# An antibody Fv at the surface of mRNA interferase

Target, mRNA interferase: MTSAVDLIRRGDILLIEFGPARRAEADFVRPAVVITNNVANAGADAITVIPLTSNLSSVYAFQLLLPTERTGLNQDSKAQTELIGSVALTRVRQRLGHVPEDLMRELDSRIRLHLAL

Starting Fv, heavy and light chains: VH: EVQLVQSGAEVKKPGSSVKVSCKASGGTLFGYLVSWVRQAPGQGLEWMGGIIQIYNYVNYAQKFQGRVTITADESTSTAYMELSSLRSEDTAVYYCARRPADEDVEDDYEVSWGQGTLVTVSS VL: NFMLTQPHSVSESPGKTVTISCTRSSGSIGDDNVYWYQQRPGSAPTTVIYRNDNRASGVPDRFSGSIDSSSNSASLTISGLKTEDEADYYCQSRDSSKGVDVFGGGTKLTVL

This is the structural model for those sequences.
Amino acid sequence: MTSAVDLIRRGDILLIEFGPARRAEADFVRPAVVITNNVANAGADAITVIPLTSNLSSVYAFQLLLPTERTGLNQDSKAQTELIGSVALTRVRQRLGHVPEDLMRELDSRIRLHLAL
Amino acid sequence: EVQLVQSGAEVKKPGSSVKVSCKASGGTLFGYLVSWVRQAPGQGLEWMGGIIQIYNYVNYAQKFQGRVTITADESTSTAYMELSSLRSEDTAVYYCARRPADEDVEDDYEVSWGQGTLVTVSS
Amino acid sequence: NFMLTQPHSVSESPGKTVTISCTRSSGSIGDDNVYWYQQRPGSAPTTVIYRNDNRASGVPDRFSGSIDSSSNSASLTISGLKTEDEADYYCQSRDSSKGVDVFGGGTKLTVL
């Protein structure tokens, strides 16, 4: 099954349609950052992503702010590292932007913090 | 409470186009999925497509791909549906409907419907 | 896309209970939320049930929604039927893996 976008890379921000999830938070259409390594991205049927939200009322230590001017998003957002998960490529709708390298390094740090690595 | 108000009824000739508007009052369409649904006389509801303006994302039902264009204008809180190359079988009431596209609107999970716009295609 | 199948019509007497089914043809009914709409003659649809079993604002508690994984279906149940409940009822879901909405064919409820 082909994705709506080609050549998905780590750090891409994609619009993803989540179905009803066991977590109950992700049954809507939302942006997400691809965190799957690029070797896996080249051949996989699924990708691992961190969903984004524009609700910035609280930003926890394991989350990361992603400003519009750095990412290509229409609104400032935060990466919700606690909602990390896998999605099938058929759920990818469109490419929205990309996380620059310095922010990806910061995101890596937030992932390690949340996952105790 | 949001209200969706649609443009008035239209009579069109075959081969022409129609553009129906859907304006939100008491709320916004930005960050919502706005769907267009039609109902031919005596028939059921048929989904035509939808838009999430905040992401510049539009999706169409395969049946209407190439003939339908859905757009929105955030500044006026208005969505539009344009159907081209009209045929007599396009005679229907056209509805807009709004539902959340993002969990950030979690208090507003209901679907709101416009009043409908009758489009009659006759020669 | 999957299909949603509803009975064409149902009828029941005032004060009784009716159940309108909505059967999903492929994939699991629980994979995607189900919505129920009421449409009176000459009027736009209005929402009765959202996200499987939540009543919309202003909808009496005699309306309820449910999901049954064994029959792969959703149901709208109306107890204490009133003549004002006479309408067409549509179930709707979304194939979120393809980004498309799917409507059932509709059920005409007659209250005798």
């Amino acid at each position: 099954m082909t994705s709506a976008v080609d050549l998905i890379r780590r750090g891409d921000i994609l619009l993803i349609e989540f179905g009803p999830a066991r977590r109950a938070e992700a049954d809507f259409v939302r942006p997400a950052v691809v965190i799957t390594n690029n070797v896996a991205n080249a051949g996989a049927d699924a990708i691992t992503v961190i969903p984004l939200t524009s609700n910035l009322s609280s930003v926890y230590a394991f989350q990361l702010l992603l400003p519009t001017e750095r990412t290509g998003l229409n609104q400032d957002s935060k990466a919700q590292t606690e909602l990390i998960g896998s999605v099938a490529l058929t759920r990818v709708r469109q490419r929205l932007g990309h996380v620059p390298e310095d922010l990806m390094r910061e995101l890596d740090s937030r992932i390690r913090l949340h996952l105790a690595l | 409470e949001v209200q969706l108000v649609q443009s008035g009824a239209e009579v069109k000739k075959p081969g022409s186009s129609v553009k129906v508007s859907c304006k939100a009052s008491g709320g916004t369409l930005f960050g919502y999925l706005v769907s267009w649904v039609r109902q031919a006389p005596g028939q059921g509801l048929e989904w035509m497509g939808g838009i999430i303006q905040i992401y510049n994302y539009v999706n169409y039902a395969q049946k209407f791909q190439g003939r339908v264009t859905i757009t929105a204008d955030e500044s006026t809180s208005t969505a539009y549906m344009e159907l081209s190359s009209l045929r007599s079988e396009d005679t229907a009431v056209y509805y807009c409907a709004r539902r959340p596209a993002d969990e950030d609107v979690e208090d507003d999970y209901e679907v709101s419907w416009g009043q409908g716009t009758l489009v009659t295609v006759s020669s | 896309n999957f299909m949603l199948t509803q009975p064409h019509s149902v009828s029941e007497s005032p004060g009784k209970t009716v159940t309108i089914s909505c059967t999903r043809s492929s994939g699991s009914i629980g994979d995607d939320n189900v919505y129920w709409y009421q449409q009176r003659p000459g009027s736009a649809p209005t929402t009765v049930i959202y996200r499987n079993d939540n009543r919309a604002s202003g909808v009496p508690d005699r309306f309820s929604g449910s999901i049954d994984s064994s029959s792969n279906s959703a149901s709208l149940t109306i107890s204490g039927l009133k003549t004002e409940d006479e309408a067409d009822y549509y179930c709707q879901s979304r194939d979120s893996s393809k980004g498309v909405d799917v409507f059932g064919g509709g059920t005409k409820l007659t209250v005798l």

The site spanned the target strands carrying L15, E17, D27 to P31 and R93 to L96, together with nearby loops. In the starting design, CDR-H2 lay against target L15, V29, P31 and Q75, CDR-H3 ran along target F28 to R30 and reached T53 to N55, and CDR-L3 met target E17, R91 and R93.

Numbering is sequential along each chain and follows no antibody scheme. All structures were modeled, and every outcome is a prediction drawn from the modeled interface, not a measurement. Each step was compared with the baseline, the best design up to that point.

## CDR-H2 and the loops around it

Step 1, heavy I54Q + Y55A + A101L, ranked far worse than the starting design. Heavy Y55 had rested against target L15, P31 and L96, a hydrophobic patch that alanine is probably too small to cover. Heavy I54 had touched target Q75, and heavy A101 had shared a backbone hydrogen bond with target V29. The variant could not be placed reliably, and the three effects could not be separated.

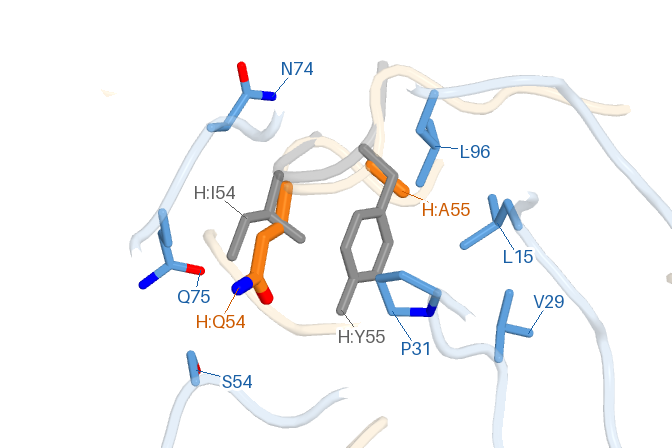
Heavy Y55A and I54Q overlaid on the earlier pose near target L15, P31, Q75 and L96, with old side chains gray, new ones orange and target residues blue. In every panel, a dashed line is a polar contact in that particular model; a bond that most other predictions lack is treated as absent in the text.

In step 2, heavy F30T + I54L with light D31W came out ahead in the prediction and became the baseline. Both heavy positions gave up contact with target Q75, although L54 kept the backbone hydrogen bond to target N74. Light W31, like the aspartate, only grazed target P20. Elsewhere, target V29 gained packing from heavy Y55 and a backbone hydrogen bond with heavy E103, so the benefit may have been indirect.

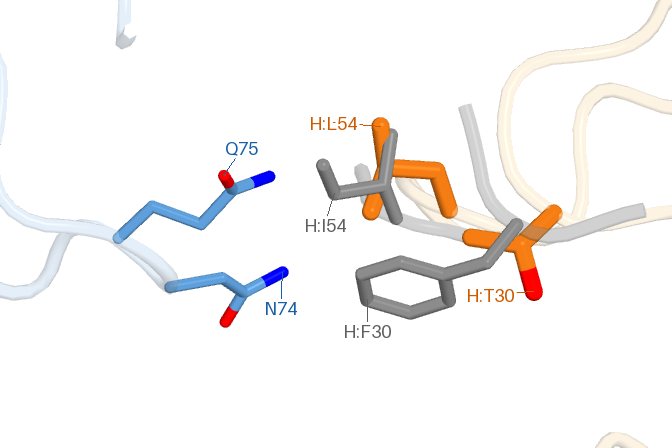
Heavy I54L and F30T beside target N74 and Q75.

Step 3 combined heavy Y57M with light Y35L + S97E and was predicted to be very damaging. Heavy Y57 had lain against target L15 and R93 and hydrogen-bonded to the latter, light Y35 had bonded to target D27, and light S97 had touched target R91. No dependable pose emerged. Losing two tyrosines, each offering a ring and a hydroxyl, was a plausible cause.

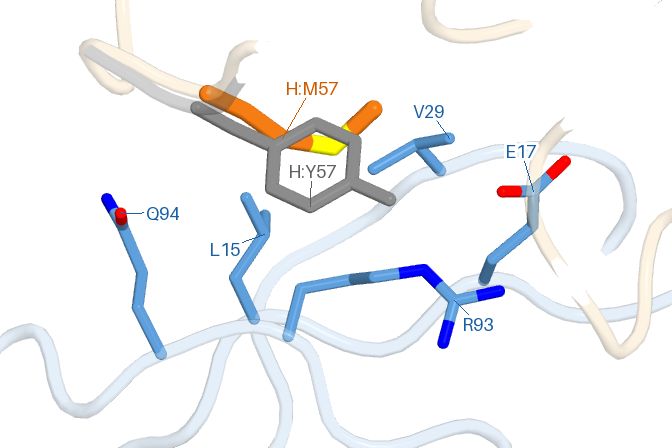
Heavy Y57M among target L15, E17, V29, R93 and Q94.

## The strands around target V29 and R93

Heavy T30F + D102N + E103D ranked higher in step 4 and was carried forward. In CDR-H3, D102 had only brushed target V29, whereas N102 hydrogen-bonded to its backbone and packed against target F28 and R30. An amide can donate a hydrogen bond where a carboxylate cannot, which may explain the fit. Heavy D103 kept the salt bridge to target R30, despite lying near the like-charged target E25, and heavy D104 gained another to the same arginine. The restored heavy F30 made no lasting contact.

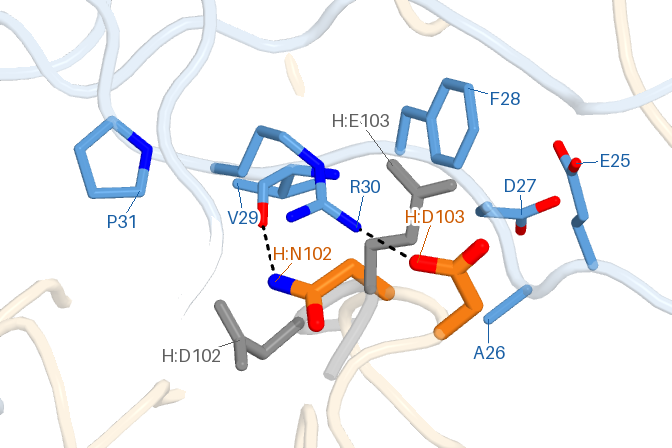
Heavy E103D and D102N along target E25 to P31.

Step 5, heavy N56S + Y57V with light R51V, fell far behind in the prediction. Heavy N56 had made a backbone hydrogen bond to target Q94, and heavy Y57 had covered target L15, R93 and Q94. In CDR-L2, R51 had bonded to the backbone of target A24 and E25. The shorter replacements probably lacked the reach of tyrosine and arginine, but the model gave no reliable arrangement to confirm this.

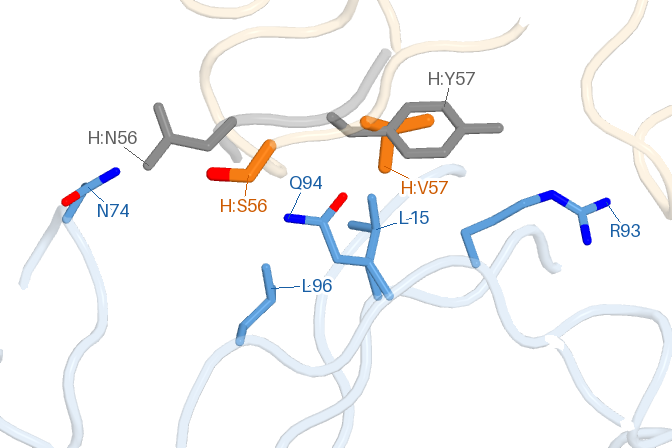
Heavy Y57V and N56S overlaid on the earlier pose near target L15, R93 and Q94.

Step 6 introduced heavy A101P with light W31D + S97D and ranked much lower. Proline lost the backbone hydrogen bond to target V29, and the links from heavy N56 to target Q94 and from heavy D104 to target R30 also disappeared. Light D97 traded a backbone bond to target R93 for a salt bridge with target R91, while light position 31 stayed marginal. The new charge pair apparently could not offset the losses.

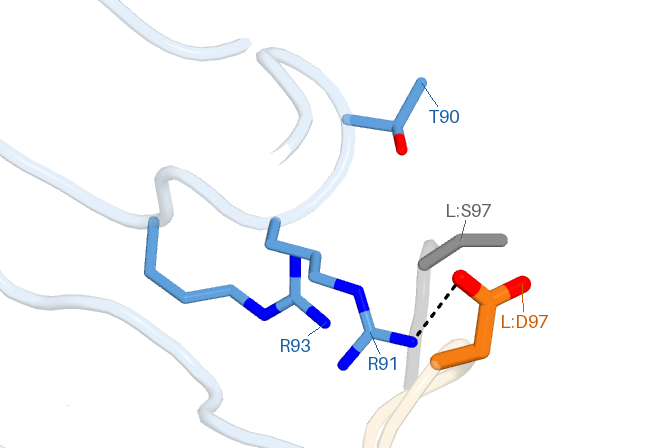
Light S97D beside target T90, R91 and R93.

## CDR-L1, CDR-H3 and the edge at target D27

Light W31D + N33S, step 7, was predicted to be advantageous and became the baseline. In CDR-L1, N33 had touched target P20 and hydrogen-bonded to target D27. Serine gave up that packing but kept a bond to D27 and added another through its backbone, perhaps because its smaller size allowed a closer approach. Light D31 remained peripheral. Heavy Y109 gained contact with target F28, while heavy R99 lost a salt bridge to target D27.

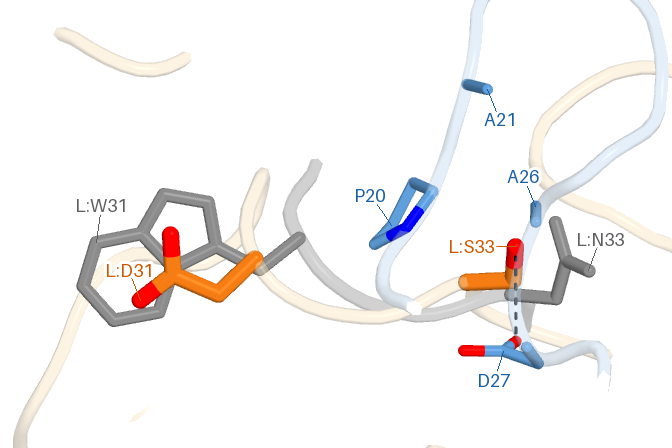
Light N33S and W31D near target P20, A21, A26 and D27.

In step 8, heavy N102D with light D32S + G99A ranked worse. Light S32 removed a negative charge from beside target D27, and light A99 gained packing on target R93, both seemingly useful changes. Heavy D102, however, lost the hydrogen bond to target V29 and kept only glancing contact with target F28 and R30, which may have outweighed them.

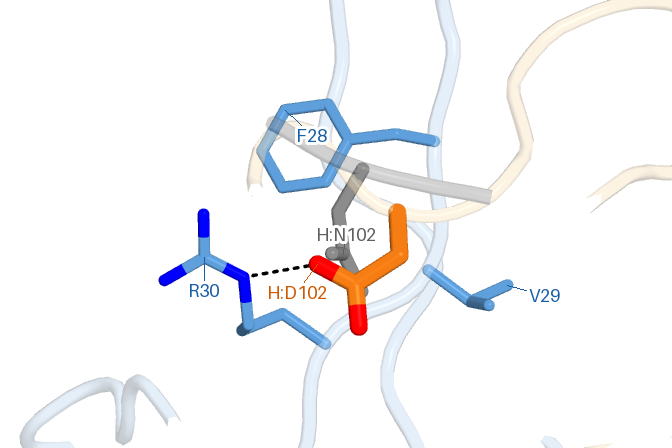
Heavy N102D against target F28, V29 and R30.

Heavy Y57M + D103W with light S33H was predicted to be very harmful in step 9. The mutations removed the ring lying on target L15, R93 and Q94, an acid paired with target R30, and the serine bonded to target D27. With three regions altered and no trustworthy pose, the loss could not be assigned to any one of them.

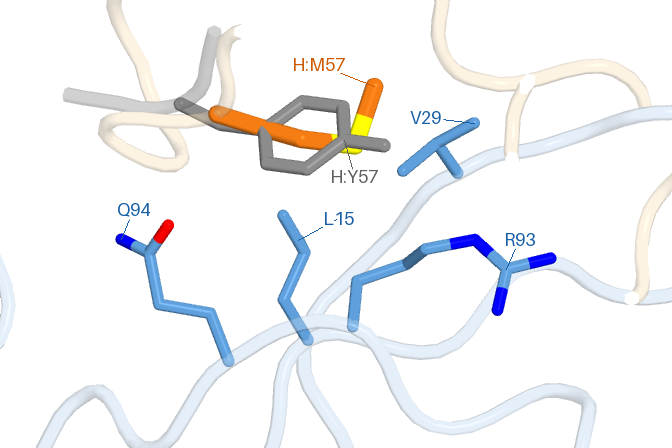
Heavy Y57M overlaid on the earlier pose near target L15, V29, R93 and Q94.

Step 10, heavy L54I + A101P + Y109L, ranked far lower. Heavy I54 preserved the contacts with target N74 and Q75, and this time proline retained a backbone bond with target V29, but heavy L109 no longer reached target F28. The Fv shifted, losing hydrogen bonds from heavy Y55 to target Q94 and from light S33 to target D27. A reshaped CDR-H3 may have unsettled the neighboring loops.

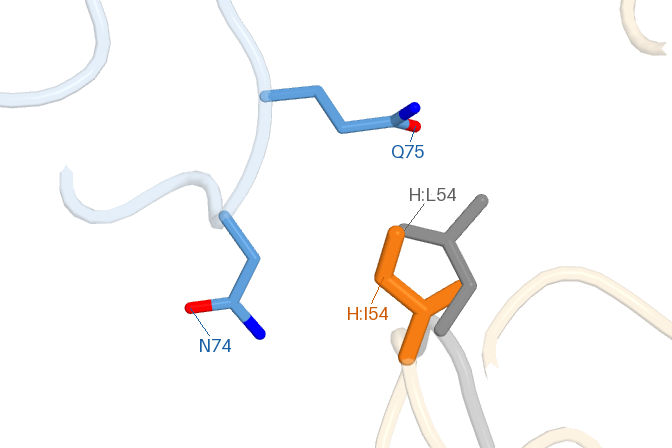
Heavy L54I beside target N74 and Q75.

Step 11 paired heavy N102D + D103E with light Y35N and came out far behind in the prediction. Heavy N102 and D103 had both engaged target F28 and R30, whereas light Y35 had only skimmed target D27. No reliable pose was obtained. The heavy mutations restored a pair that had docked in the starting design, so the light tyrosine may have mattered more than its faint contact suggested.

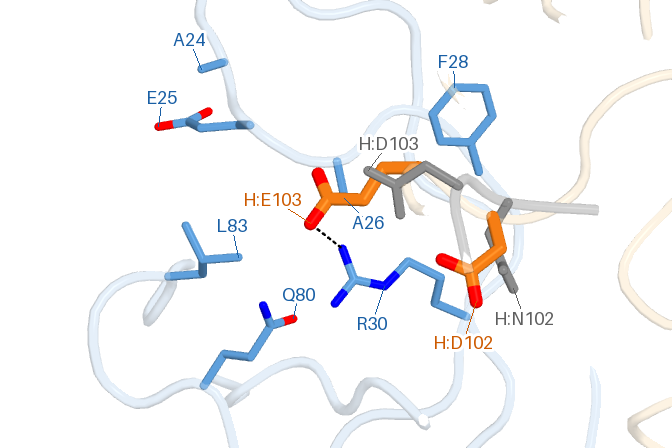
Heavy D103E and N102D near target E25, F28 and R30.

## The center and rim of the site

Heavy A101P with light S97D ranked far worse in step 12. Light D97 formed a salt bridge with target R91 and a hydrogen bond to target T90, but heavy P101 lost the bond to target V29 and held no stable contact. Light S33 also lost both bonds to target D27. As in step 6, proline was the likelier cause, although neither mutation was tested alone.

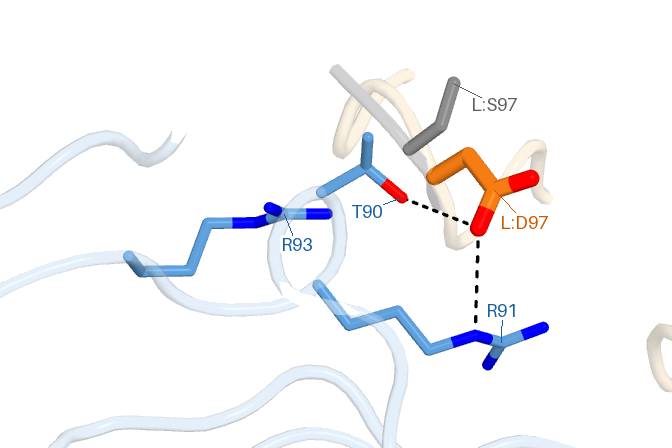
Light S97D with target T90, R91 and R93.

Step 13, heavy N102D + D103Y, was predicted to be tolerated, ranking about level with the baseline, which was retained. Heavy D102 lost the asparagine's close contacts, and the salt bridges from heavy positions 103 and 104 to target R30 disappeared. In exchange, heavy Y103 packed against target E25, F28 and R30 and made a backbone hydrogen bond with target V29. These contacts appeared to compensate for the lost ones.

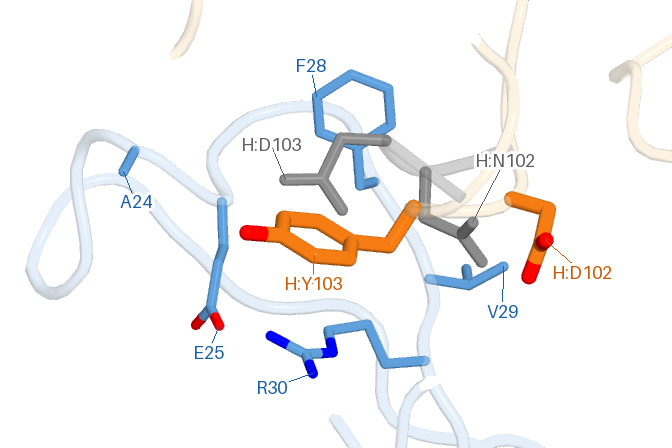
Heavy D103Y and N102D beside target E25, F28, V29 and R30.

In step 14, heavy A101D + D103I with light D32K was predicted to be highly damaging. Heavy D101 lost the backbone bond to target V29, and heavy I103 still touched target F28 but could not form a salt bridge with target R30. The Fv moved, and heavy N102 also let go of target F28 and V29. Light K32 removed the like-charge pairing with target D27 but made only faint contacts, apparently too little to repay the disruption of CDR-H3.

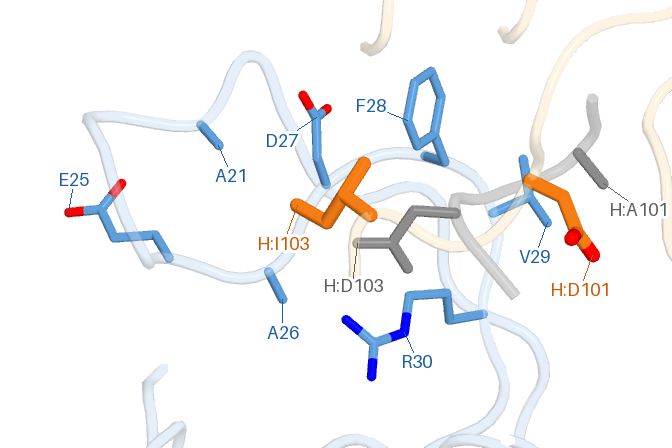
Heavy A101D and D103I near target E25 to R30.

Step 15, heavy A101P + Y109L with light S33D, ranked much worse. The replaced residues had engaged target V29, F28 and D27, respectively, and the variant could not be positioned with confidence. An aspartate facing target D27 would be expected to repel it, though both heavy mutations had already accompanied a large drop in step 10.

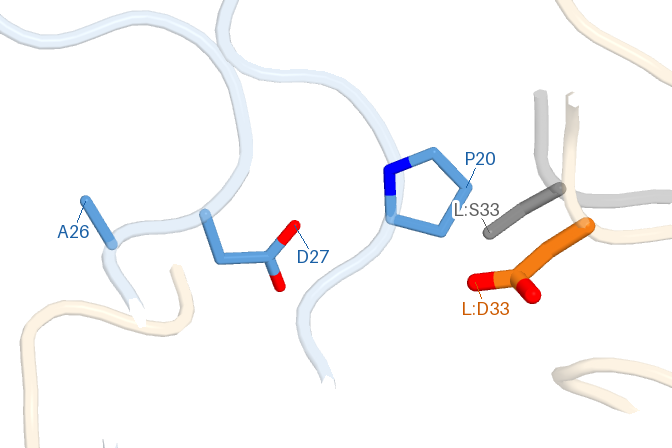
Light S33D near target P20, A26 and D27.

Heavy N102Y with light D32M + K98F came out far behind in the prediction in step 16. Heavy Y102 touched target R30 but lost the contacts with target F28 and V29, and heavy D104 lost its salt bridge, suggesting that the ring fitted poorly. Light M32 gained packing on target E17 and G19, while light F98, like the lysine, scarcely reached target R93.

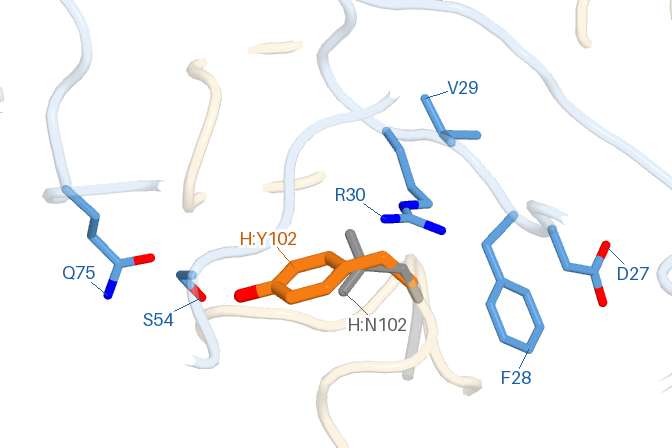
Heavy N102Y among target D27 to R30, S54 and Q75.

## The interface as a whole

The best design came from step 7 and ranked far better than the start, with moderate confidence in its predicted interface. Its net mutations were heavy I54L + D102N + E103D and light N33S.

Final Fv: VH: EVQLVQSGAEVKKPGSSVKVSCKASGGTLFGYLVSWVRQAPGQGLEWMGGIIQLYNYVNYAQKFQGRVTITADESTSTAYMELSSLRSEDTAVYYCARRPANDDVEDDYEVSWGQGTLVTVSS VL: NFMLTQPHSVSESPGKTVTISCTRSSGSIGDDSVYWYQQRPGSAPTTVIYRNDNRASGVPDRFSGSIDSSSNSASLTISGLKTEDEADYYCQSRDSSKGVDVFGGGTKLTVL

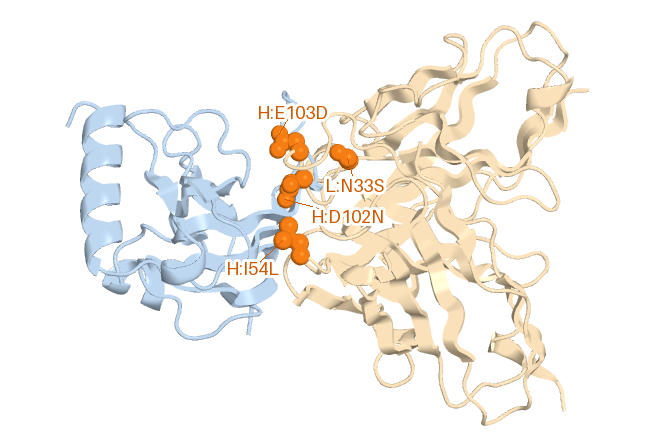
The final complex, with the target pale blue, the binder pale orange and side chains that differ from the start as orange spheres.

The predictions favored a binder that followed the target strand from D27 to R30 closely. That meant a small hydrogen-bonding serine at light 33, alanine at heavy 101 for backbone pairing with target V29, and a neutral amide at heavy 102. Acids at heavy 103 and 104 complemented target R30, although tyrosine at 103 was tolerated alongside heavy N102D. Around this center, the favored design kept tyrosines at heavy 55 and 57 over the target L15 patch and at heavy 109 against target F28, an aliphatic residue at heavy 54, light R51 by target A24, and light R94 paired with target E17.

The predictions disfavored every combination that put proline, leucine or aspartate at heavy 101, or that replaced heavy Y55, Y57, Y109 or light Y35. Because mutations were always made in groups, these preferences remain inferences. New salt bridges or packing at the rim did not rescue variants that had loosened their modeled hold on the central strand.